# Mutations in a nanobody designed against a Marinobacter SOS cell division inhibitor

The target was an SOS cell division inhibitor from an unclassified Marinobacter, possibly a single domain of that protein. The site was largely helical and rich in acidic residues.

Target sequence: MPLTLEKLDDLNDELRQALVAENWSGFSDLNSLIQPAVEGVMTSLRAGEVSPEAVQERLETLQSLCLEAQGGAERTREEARAALKDIQRNQQATRAYHNVQGGPAG

The binder was a 118-residue nanobody (VHH), numbered sequentially along its chain.

Starting sequence: QVQLVEYGGGSVQAGGYLRLSCVASGSGSTVRVMGWYRQAPGKERELVASITSGGTTRYADSVKGRFTISRDNAKNTVYLQMNSLKPEDTAVYYCAAVLGFDSDEEYWGQGTQVTVSS

This is the structural model for those sequences.
């Protein structure tokens, strides 16, 4: 009796933990293990050892986790980009005050 | 080497309850997934319930609302509370365990008989 569904459930749990922690590098490290885990489950499905419904439920969970991680990582990158633009604008403004005697008038 | 030992099987009348437990010994760390499978005479083995060390549970449709799986991670022990038992729940119940998603090690208990009479 293969336990491939249980292994995929464990991987989904690890992915979920990384997602909740916003640990994008940890999530990325797990990415390389997704294909072997899915192939194990598909092998069991082809052998008739697990039901298609059980497989589909786990694959839908996996897909949802990956899509959420993609969105979360993108949002984090976007927030950093906005912060960097603000910093750059303030650096430019500071340089302008350096060139003007009396600096900012309050 | 991990060994699984099931406890709590037996005979009960329909509508009754039983609580199964399974202890995993010989592991240096928490076993990542534990669960229960059952096999009735003339039928294929099927998942009853499983639980990850993180607490994610799965149930067969036929037992949802009647059975509850839980675990004690520190003791590597899994429990199955079986309520509102029906004659179709009669089977040998096997404990199963997986150390982790990238481990080749899969373990099975010897099974415990559950018999539900009408």
């Amino acid at each position: 009796m293969p336990l491939t569904l249980e292994k995929l459930d464990d991987l989904n749990d690890e992915l979920r933990q990384a997602l909740v922690a916003e640990n994008w590098s940890g999530f990325s490290d797990l990415n390389s293990l997704i294909q072997p885990a899915v192939e194990g489950v598909m092998t069991s499905l082809r052998a008739g050892e697990v039901s298609p419904e059980a497989v589909q439920e786990r694959l839908e969970t996996l897909q949802s986790l990956c899509l959420e991680a993609q969105g979360g990582a993108e949002r984090t990158r976007e927030e950093a980009r906005a912060a960097l633009k603000d910093i750059q604008r303030n650096q430019q403004a500071t340089r302008a005050y350096h060139n003007v005697q009396g600096g900012p008038a309050g | 080497q991990v060994q699984l030992v099931e406890y709590g099987g037996g005979s009960v009348q329909a509508g009754g309850y039983l609580r199964l437990s399974c202890v995993a010994s010989g592991s240096g760390s928490t076993v990542r997934v534990m669960g229960w499978y059952r096999q009735a005479p003339g039928k294929e083995r099927e998942l009853v319930a499983s639980i990850t060390s993180g607490g994610t549970t799965r149930y067969a449709d036929s037992v949802k609302g009647r059975f509850t799986i839980s675990r004690d991670n520190a003791k590597n022990t899994v429990y199955l509370q079986m309520n509102s038992l029906k004659p179709e729940d009669t089977a040998v119940y096997y404990c199963a365990a997986v150390l982790g998603f990238d481990s080749d090690e899969e373990y099975w208990g010897q099974g415990t008989q559950v018999t539900v009479s009408s």

On the target, the site included acidic E6, D9, D10, D13, E14 and E57, basic K7 and R58, polar Q17, and nonpolar L11, L33 and A37, with M1 and L3 in a loop. Each design was made from the current lead, initially the starting nanobody, and compared with it. All structures and effects on binding came from computation, not experiment.

## 1. T52→K

The T52→K variant was predicted to be a far worse binder than the current lead. In CDR2, T52 had packed against target D9 and D13 and hydrogen-bonded to D13. The variant could not be placed confidently. Although lysine complements acidic residues, it may have been too long to replace this short-range interaction.

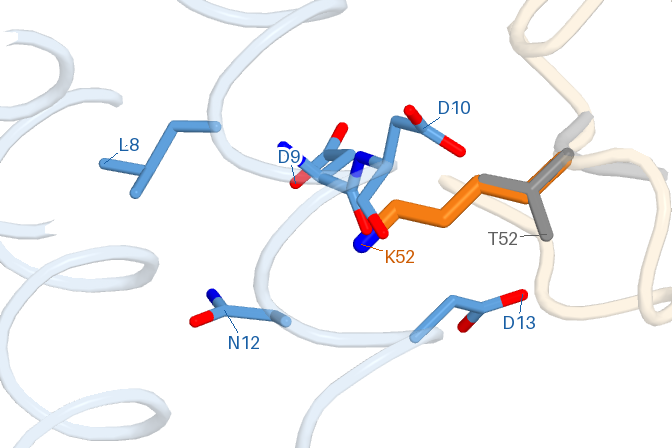
T52→K overlaid on the earlier pose near target D9, D10 and D13, with the old side chain gray, the new one orange and target residues blue. Each close-up shows one of several predicted models, with close polar atoms joined by dashes; the text follows the consensus of the predictions, so the two can differ.

## 2. G100→P

G100→P in the binder was expected to lower affinity. This CDR3 glycine had only grazed target K7 and D10, and the variant gave no reliable pose. Glycine may have allowed a loop conformation that other residues adopt less readily.

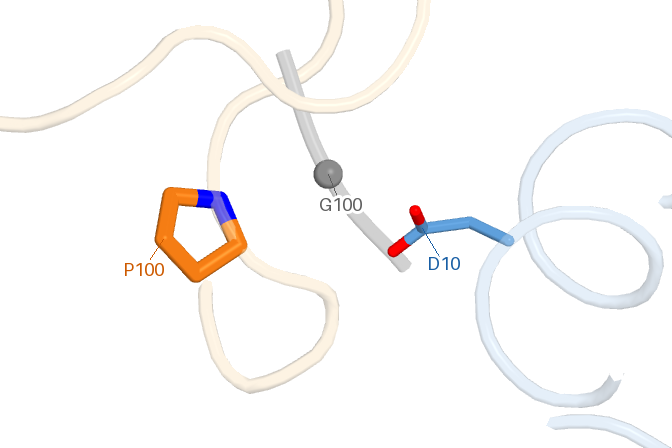
G100→P beside target D10.

## 3. V33→I

Introducing V33→I lowered predicted affinity. V33, in CDR1, had rested against target E6 and D10. The isoleucine variant's placement was uncertain, but one extra carbon may have crowded a close fit.

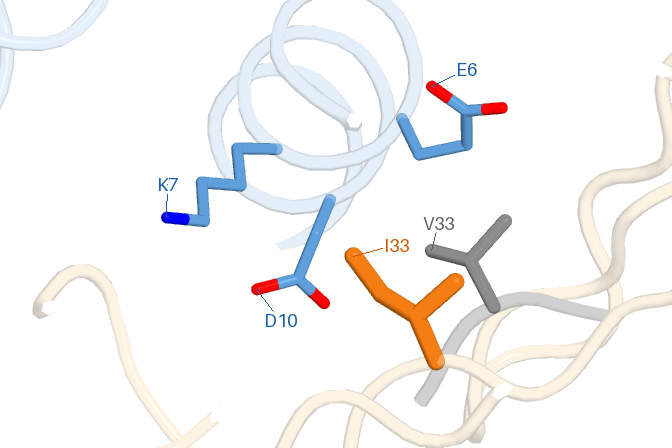
V33→I with target E6, K7 and D10.

## 4. G100→L

G100→L was expected to weaken binding. Leucine made no persistent target contact. Binder T52 gained packing against target D10, but binder F101 lost its packing against K7 and its backbone hydrogen bond to D10. As with proline, replacing glycine may have disturbed the loop.

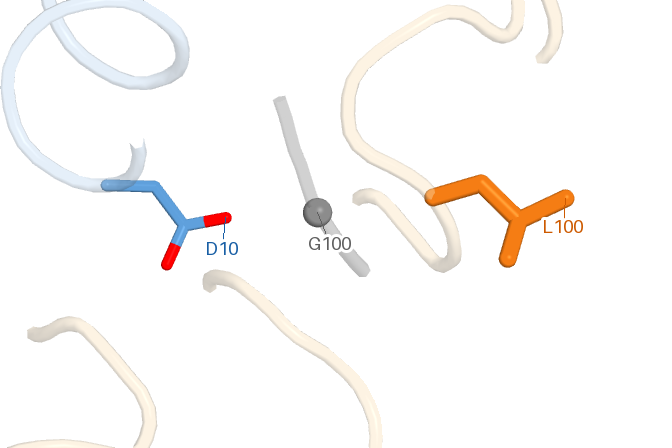
G100→L beside target D10.

## 5. R32→N

For R32→N, the model indicated impaired binding. R32, in CDR1, had packed against target D10 and formed salt bridges with D10 and E14. No dependable pose emerged with asparagine, which lacks both the charge and the reach for those bridges.

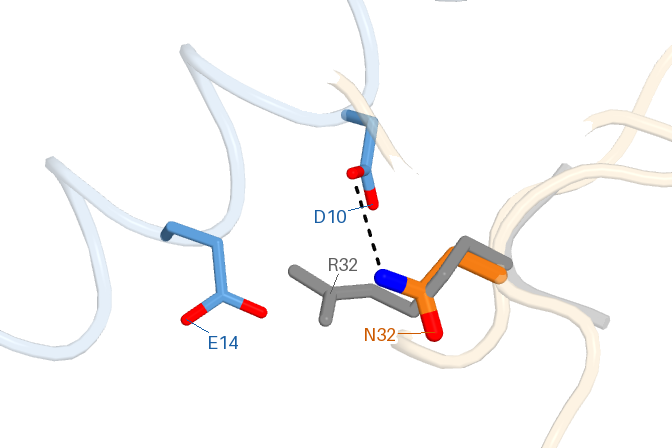
R32→N with target D10 and E14.

## 6. R58→Y and A97→S

Compared with the current lead, R58→Y with A97→S produced much looser predicted binding. Binder R58, in CDR2, had formed a salt bridge with target D9 and packed against the target's own R58 despite their like charges. A97, in CDR3, had just brushed target L3. Tyrosine would remove both the repulsion and the bridge, but the pose was unresolved and neither mutation could be blamed individually.

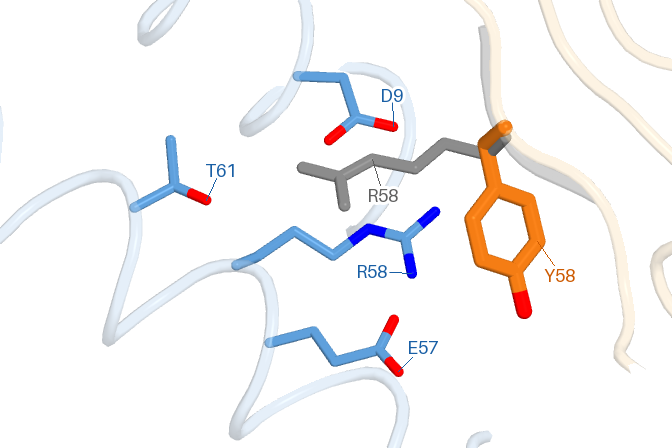
R58→Y overlaid on the earlier pose near target D9, E57 and R58.

## 7. S50→R

The S50→R variant was modelled as a much poorer binder. S50, in CDR2, had made only marginal contact with target D9. Arginine yielded no trustworthy pose, perhaps because there was too little room for it, however suitable its charge.

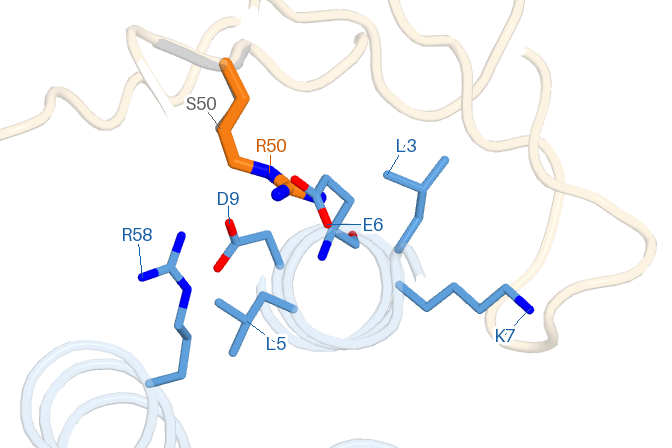
S50→R overlaid on the earlier pose near target E6, D9 and R58.

## 8. V33→L

V33→L in the binder was expected to reduce affinity. Valine's packing against target E6 and D10 gave way to an uncertain pose. Leucine branches differently from isoleucine, so their shared outcome suggested limited space.

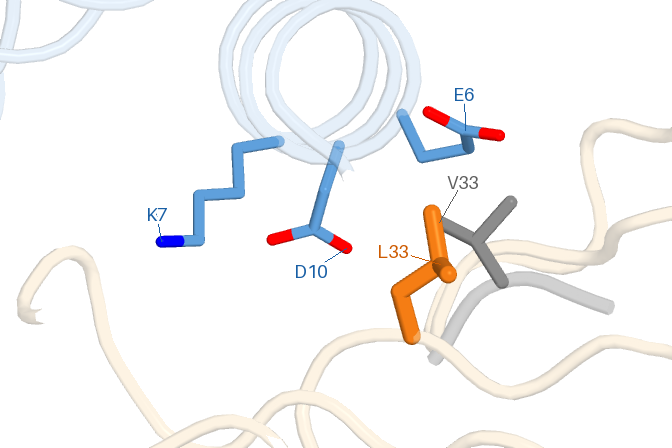
V33→L with target E6, K7 and D10.

## 9. R32→L

Introducing R32→L sharply lowered predicted affinity, and the variant could not be positioned reliably. Leucine could offer packing but no salt bridges to target D10 and E14, suggesting that arginine's charged tip mattered.

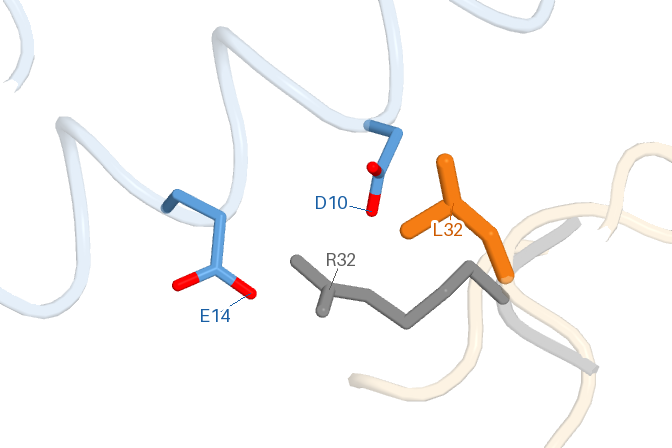
R32→L overlaid on the earlier pose near target D10 and E14.

## 10. F101→R

F101→R was expected to improve binding, and this design became the current lead. In CDR3, F101 had packed against target K7, D10, L11, E14, L30 and L33, with a backbone hydrogen bond to D10. Arginine retained the L33 packing and formed a salt bridge with E14.

Elsewhere in the binder, S53 gained hydrogen bonds to target D10, and T52 replaced R32 and V33 in packing against it. S103 lost its backbone hydrogen bond to target K7. The new polar interactions may have outweighed the lost packing.

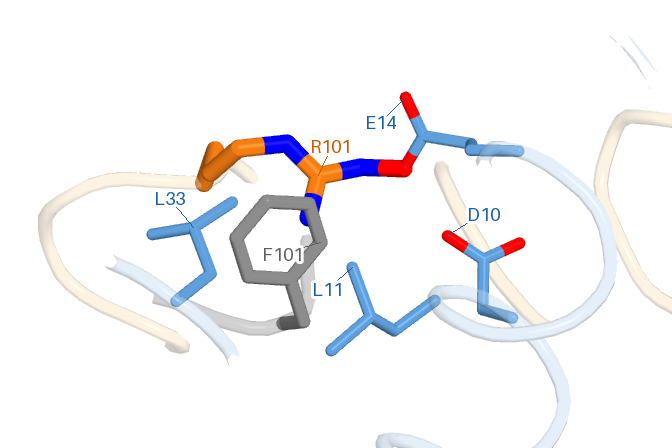
F101→R with target D10, L11, E14 and L33, the old binder overlaid on the new pose.

## 11. G54→E

The model indicated impaired binding for G54→E. In CDR2, glycine's backbone hydrogen bond to target D13 gave way to packing against D13 and Q17 and a hydrogen bond to Q17. Binder R32 gained contacts with target D10 and E14, but S53 lost its hydrogen bonds to D10. That loss, or the added negative charge beside D13, may have offset the gains.

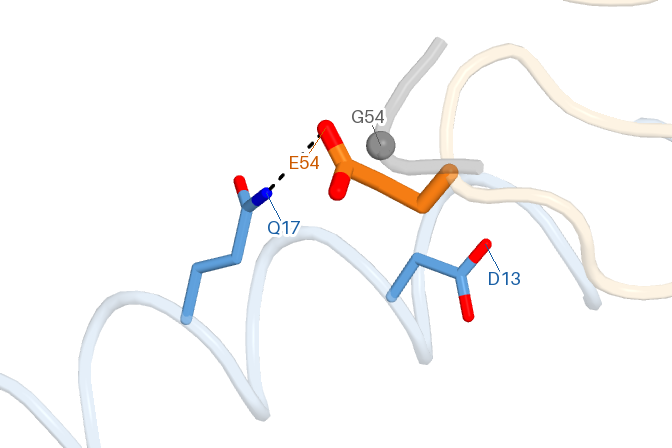
G54→E with target D13 and Q17.

## 12. S53→R and E106→D

Together, S53→R and E106→D produced tighter predicted binding, and both were carried forward. In CDR2, R53 replaced serine's hydrogen bonds to target D10 with salt bridges to D10 and E14. In CDR3, D106 kept the L3 packing and K7 salt bridge but no longer packed against K7.

Binder R32 and V33 regained packing against target D10, and R32 bridged to E14, while T52 lost its D10 contact and D104 its K7 contacts. This design alone could not apportion the benefit.

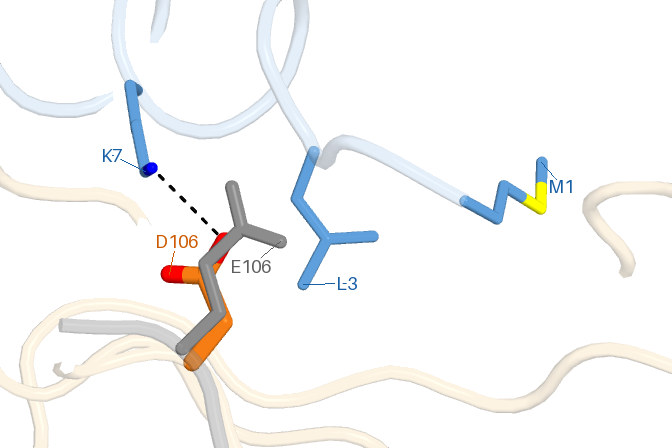
E106→D with target M1, L3 and K7.

## 13. D106→E

The D106→E variant was predicted to be a worse binder than the current lead. Glutamate kept the salt bridge to target K7 and restored packing against it, but binder R53 lost its bridge to target D10. This reversal showed that aspartate was favored alongside R53, possibly because its shorter reach seated the binder differently.

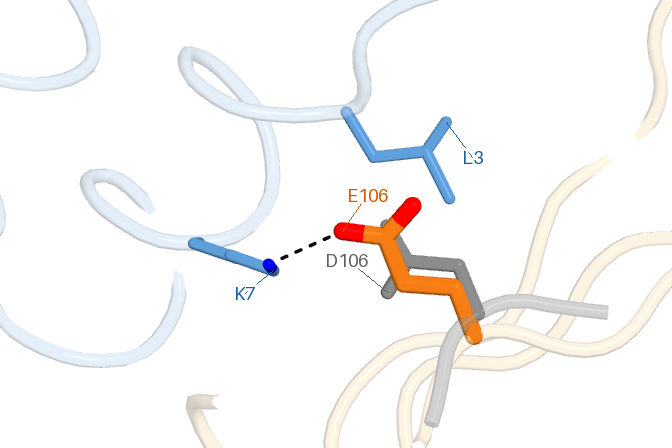
D106→E with target L3 and K7.

## 14. V33→A

V33→A in the binder was expected to lower affinity. Alanine still packed against target E6, but met D10 through a backbone hydrogen bond instead of packing. Despite some new contacts elsewhere, binder R53 lost both salt bridges. Valine's bulk may have helped set the spacing from the target helix.

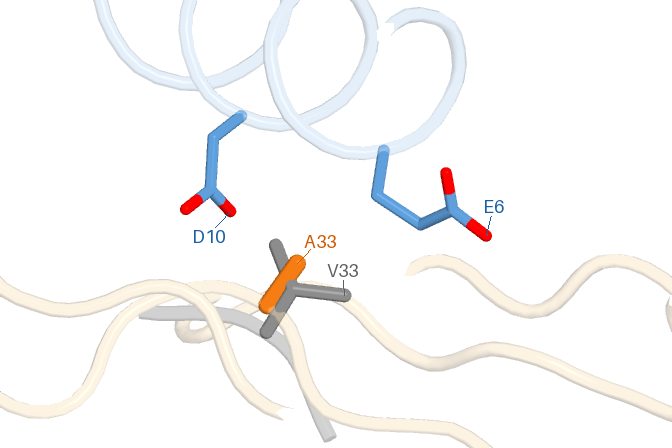
V33→A with target E6 and D10.

## 15. V33→I

Introducing V33→I, now into the current lead, greatly lowered predicted affinity. Isoleucine packed against target K7 as well as E6 and D10, while binder R58 lost a salt bridge to target E57. These changes did not readily explain so large an effect, although valine again appeared to be the best fit.

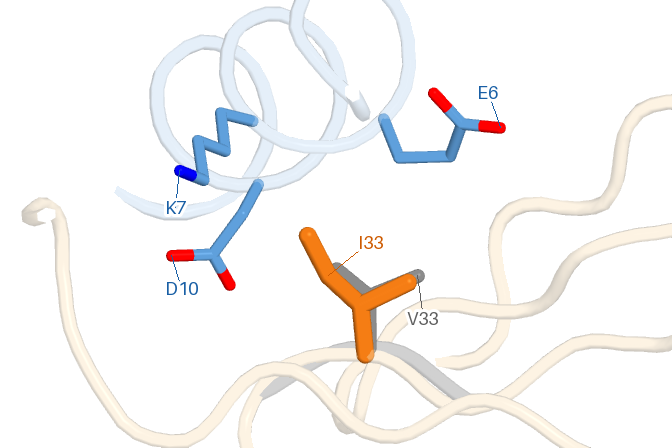
V33→I with target E6, K7 and D10.

## 16. R32→K

R32→K was expected to weaken binding greatly. Lysine packed against target D10 but formed neither of arginine's salt bridges, and binder R101 lost its contacts with target E14 and L33. Positive charge alone seemed insufficient; arginine's broad guanidinium group can engage carboxylates in ways lysine's amine cannot.

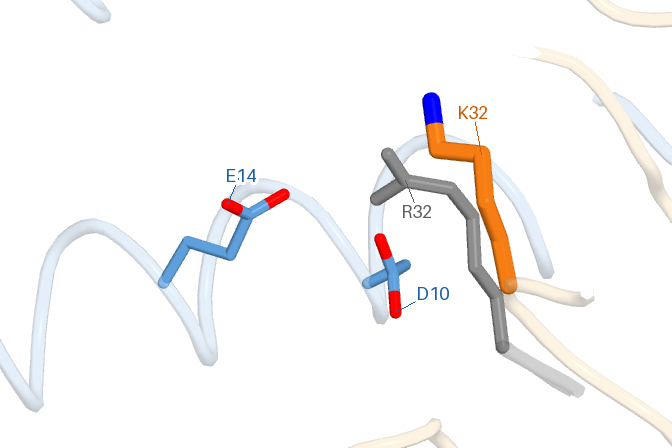
R32→K with target D10 and E14.

## 17. R32→I and R101→Y

For R32→I with R101→Y, the model indicated impaired binding. I32 kept the packing against target D10 but lost both salt bridges. Y101 gave up the E14 bridge, packed against K7, L11 and L33, and hydrogen-bonded to D10. Binder R58 also lost its bridges to target D9 and E57, and V33 its D10 packing. The lost charge pairing was a plausible cause, but the two mutations were confounded.

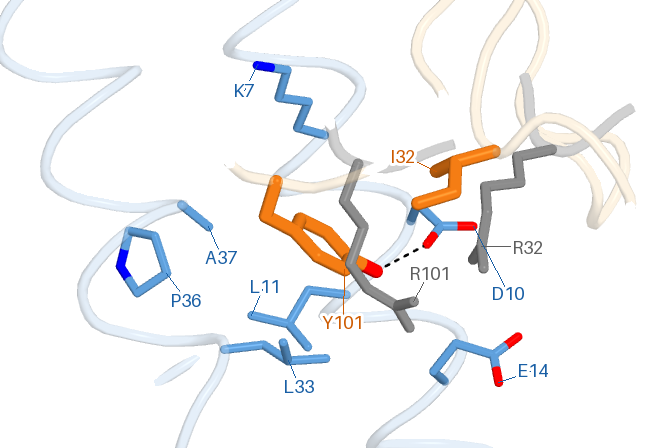
R32→I and R101→Y with target K7, D10, L11, E14 and L33.

## 18. R101→Y

R101→Y alone produced tighter predicted binding than the current lead and was kept. In place of arginine's salt bridge to target E14, tyrosine packed against K7, D10, L11 and L33. It hydrogen-bonded to D10, to the L11 backbone and, through its own backbone, to K7. Binder R53 lost its bridge to target D10.

Tyrosine apparently combined aromatic packing, as with phenylalanine, with a polar group suited to this mixed surface. The comparison also implicated R32→I in the decline of design 17.

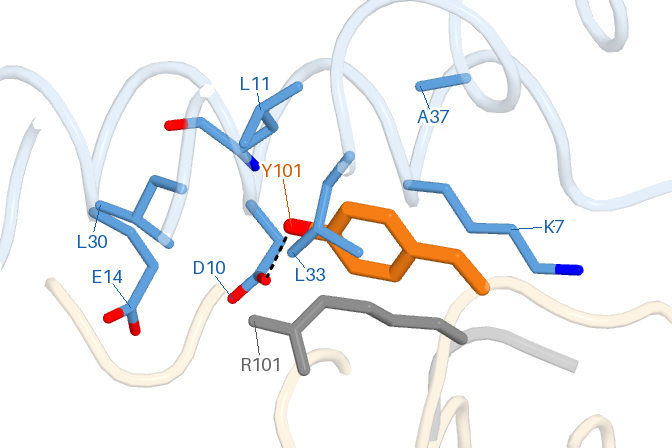
R101→Y with target K7, D10, L11, E14 and L33.

## What the predictions favored

Design 18 was the best overall. It carried S53→R, F101→Y and E106→D, had a confidently modelled interface, and was predicted to bind far better than the starting nanobody.

Final sequence: QVQLVEYGGGSVQAGGYLRLSCVASGSGSTVRVMGWYRQAPGKERELVASITRGGTTRYADSVKGRFTISRDNAKNTVYLQMNSLKPEDTAVYYCAAVLGYDSDEDYWGQGTQVTVSS

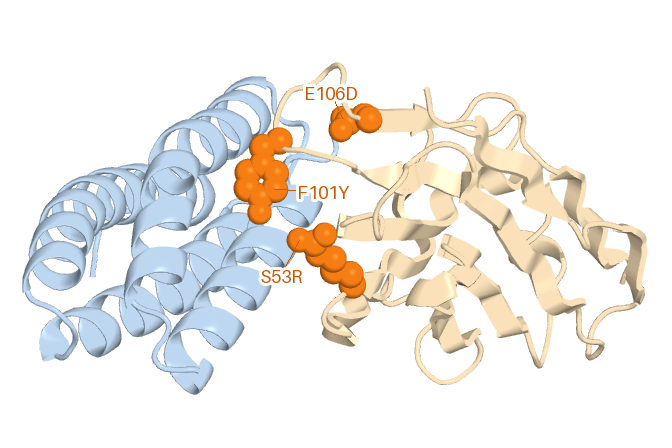
The final complex, with the target pale blue, the binder pale orange and side chains that differ from the start as orange spheres.

The predictions favored arginines facing the target's acidic residues: in the final model, binder R32 paired with D10, R53 with E14, and R58 with D9 and E57. They also favored tyrosine at binder position 101, against target L11 and L33, aspartate at 106, opposite K7, and valine at 33, against E6 and D10. Binder T52 and T56 hydrogen-bonded to target D13, while Y37, V98 and W108 covered target L3, although of these only T52 was varied.

The changes to avoid, by the same predictions, were replacing binder R32, even with lysine, enlarging or shrinking V33, and substituting G54 or G100 with the residues tried. Long cationic side chains at positions 50 and 52 were also disfavored: positive charge appeared to suit this target only where the side chain's size and geometry fitted.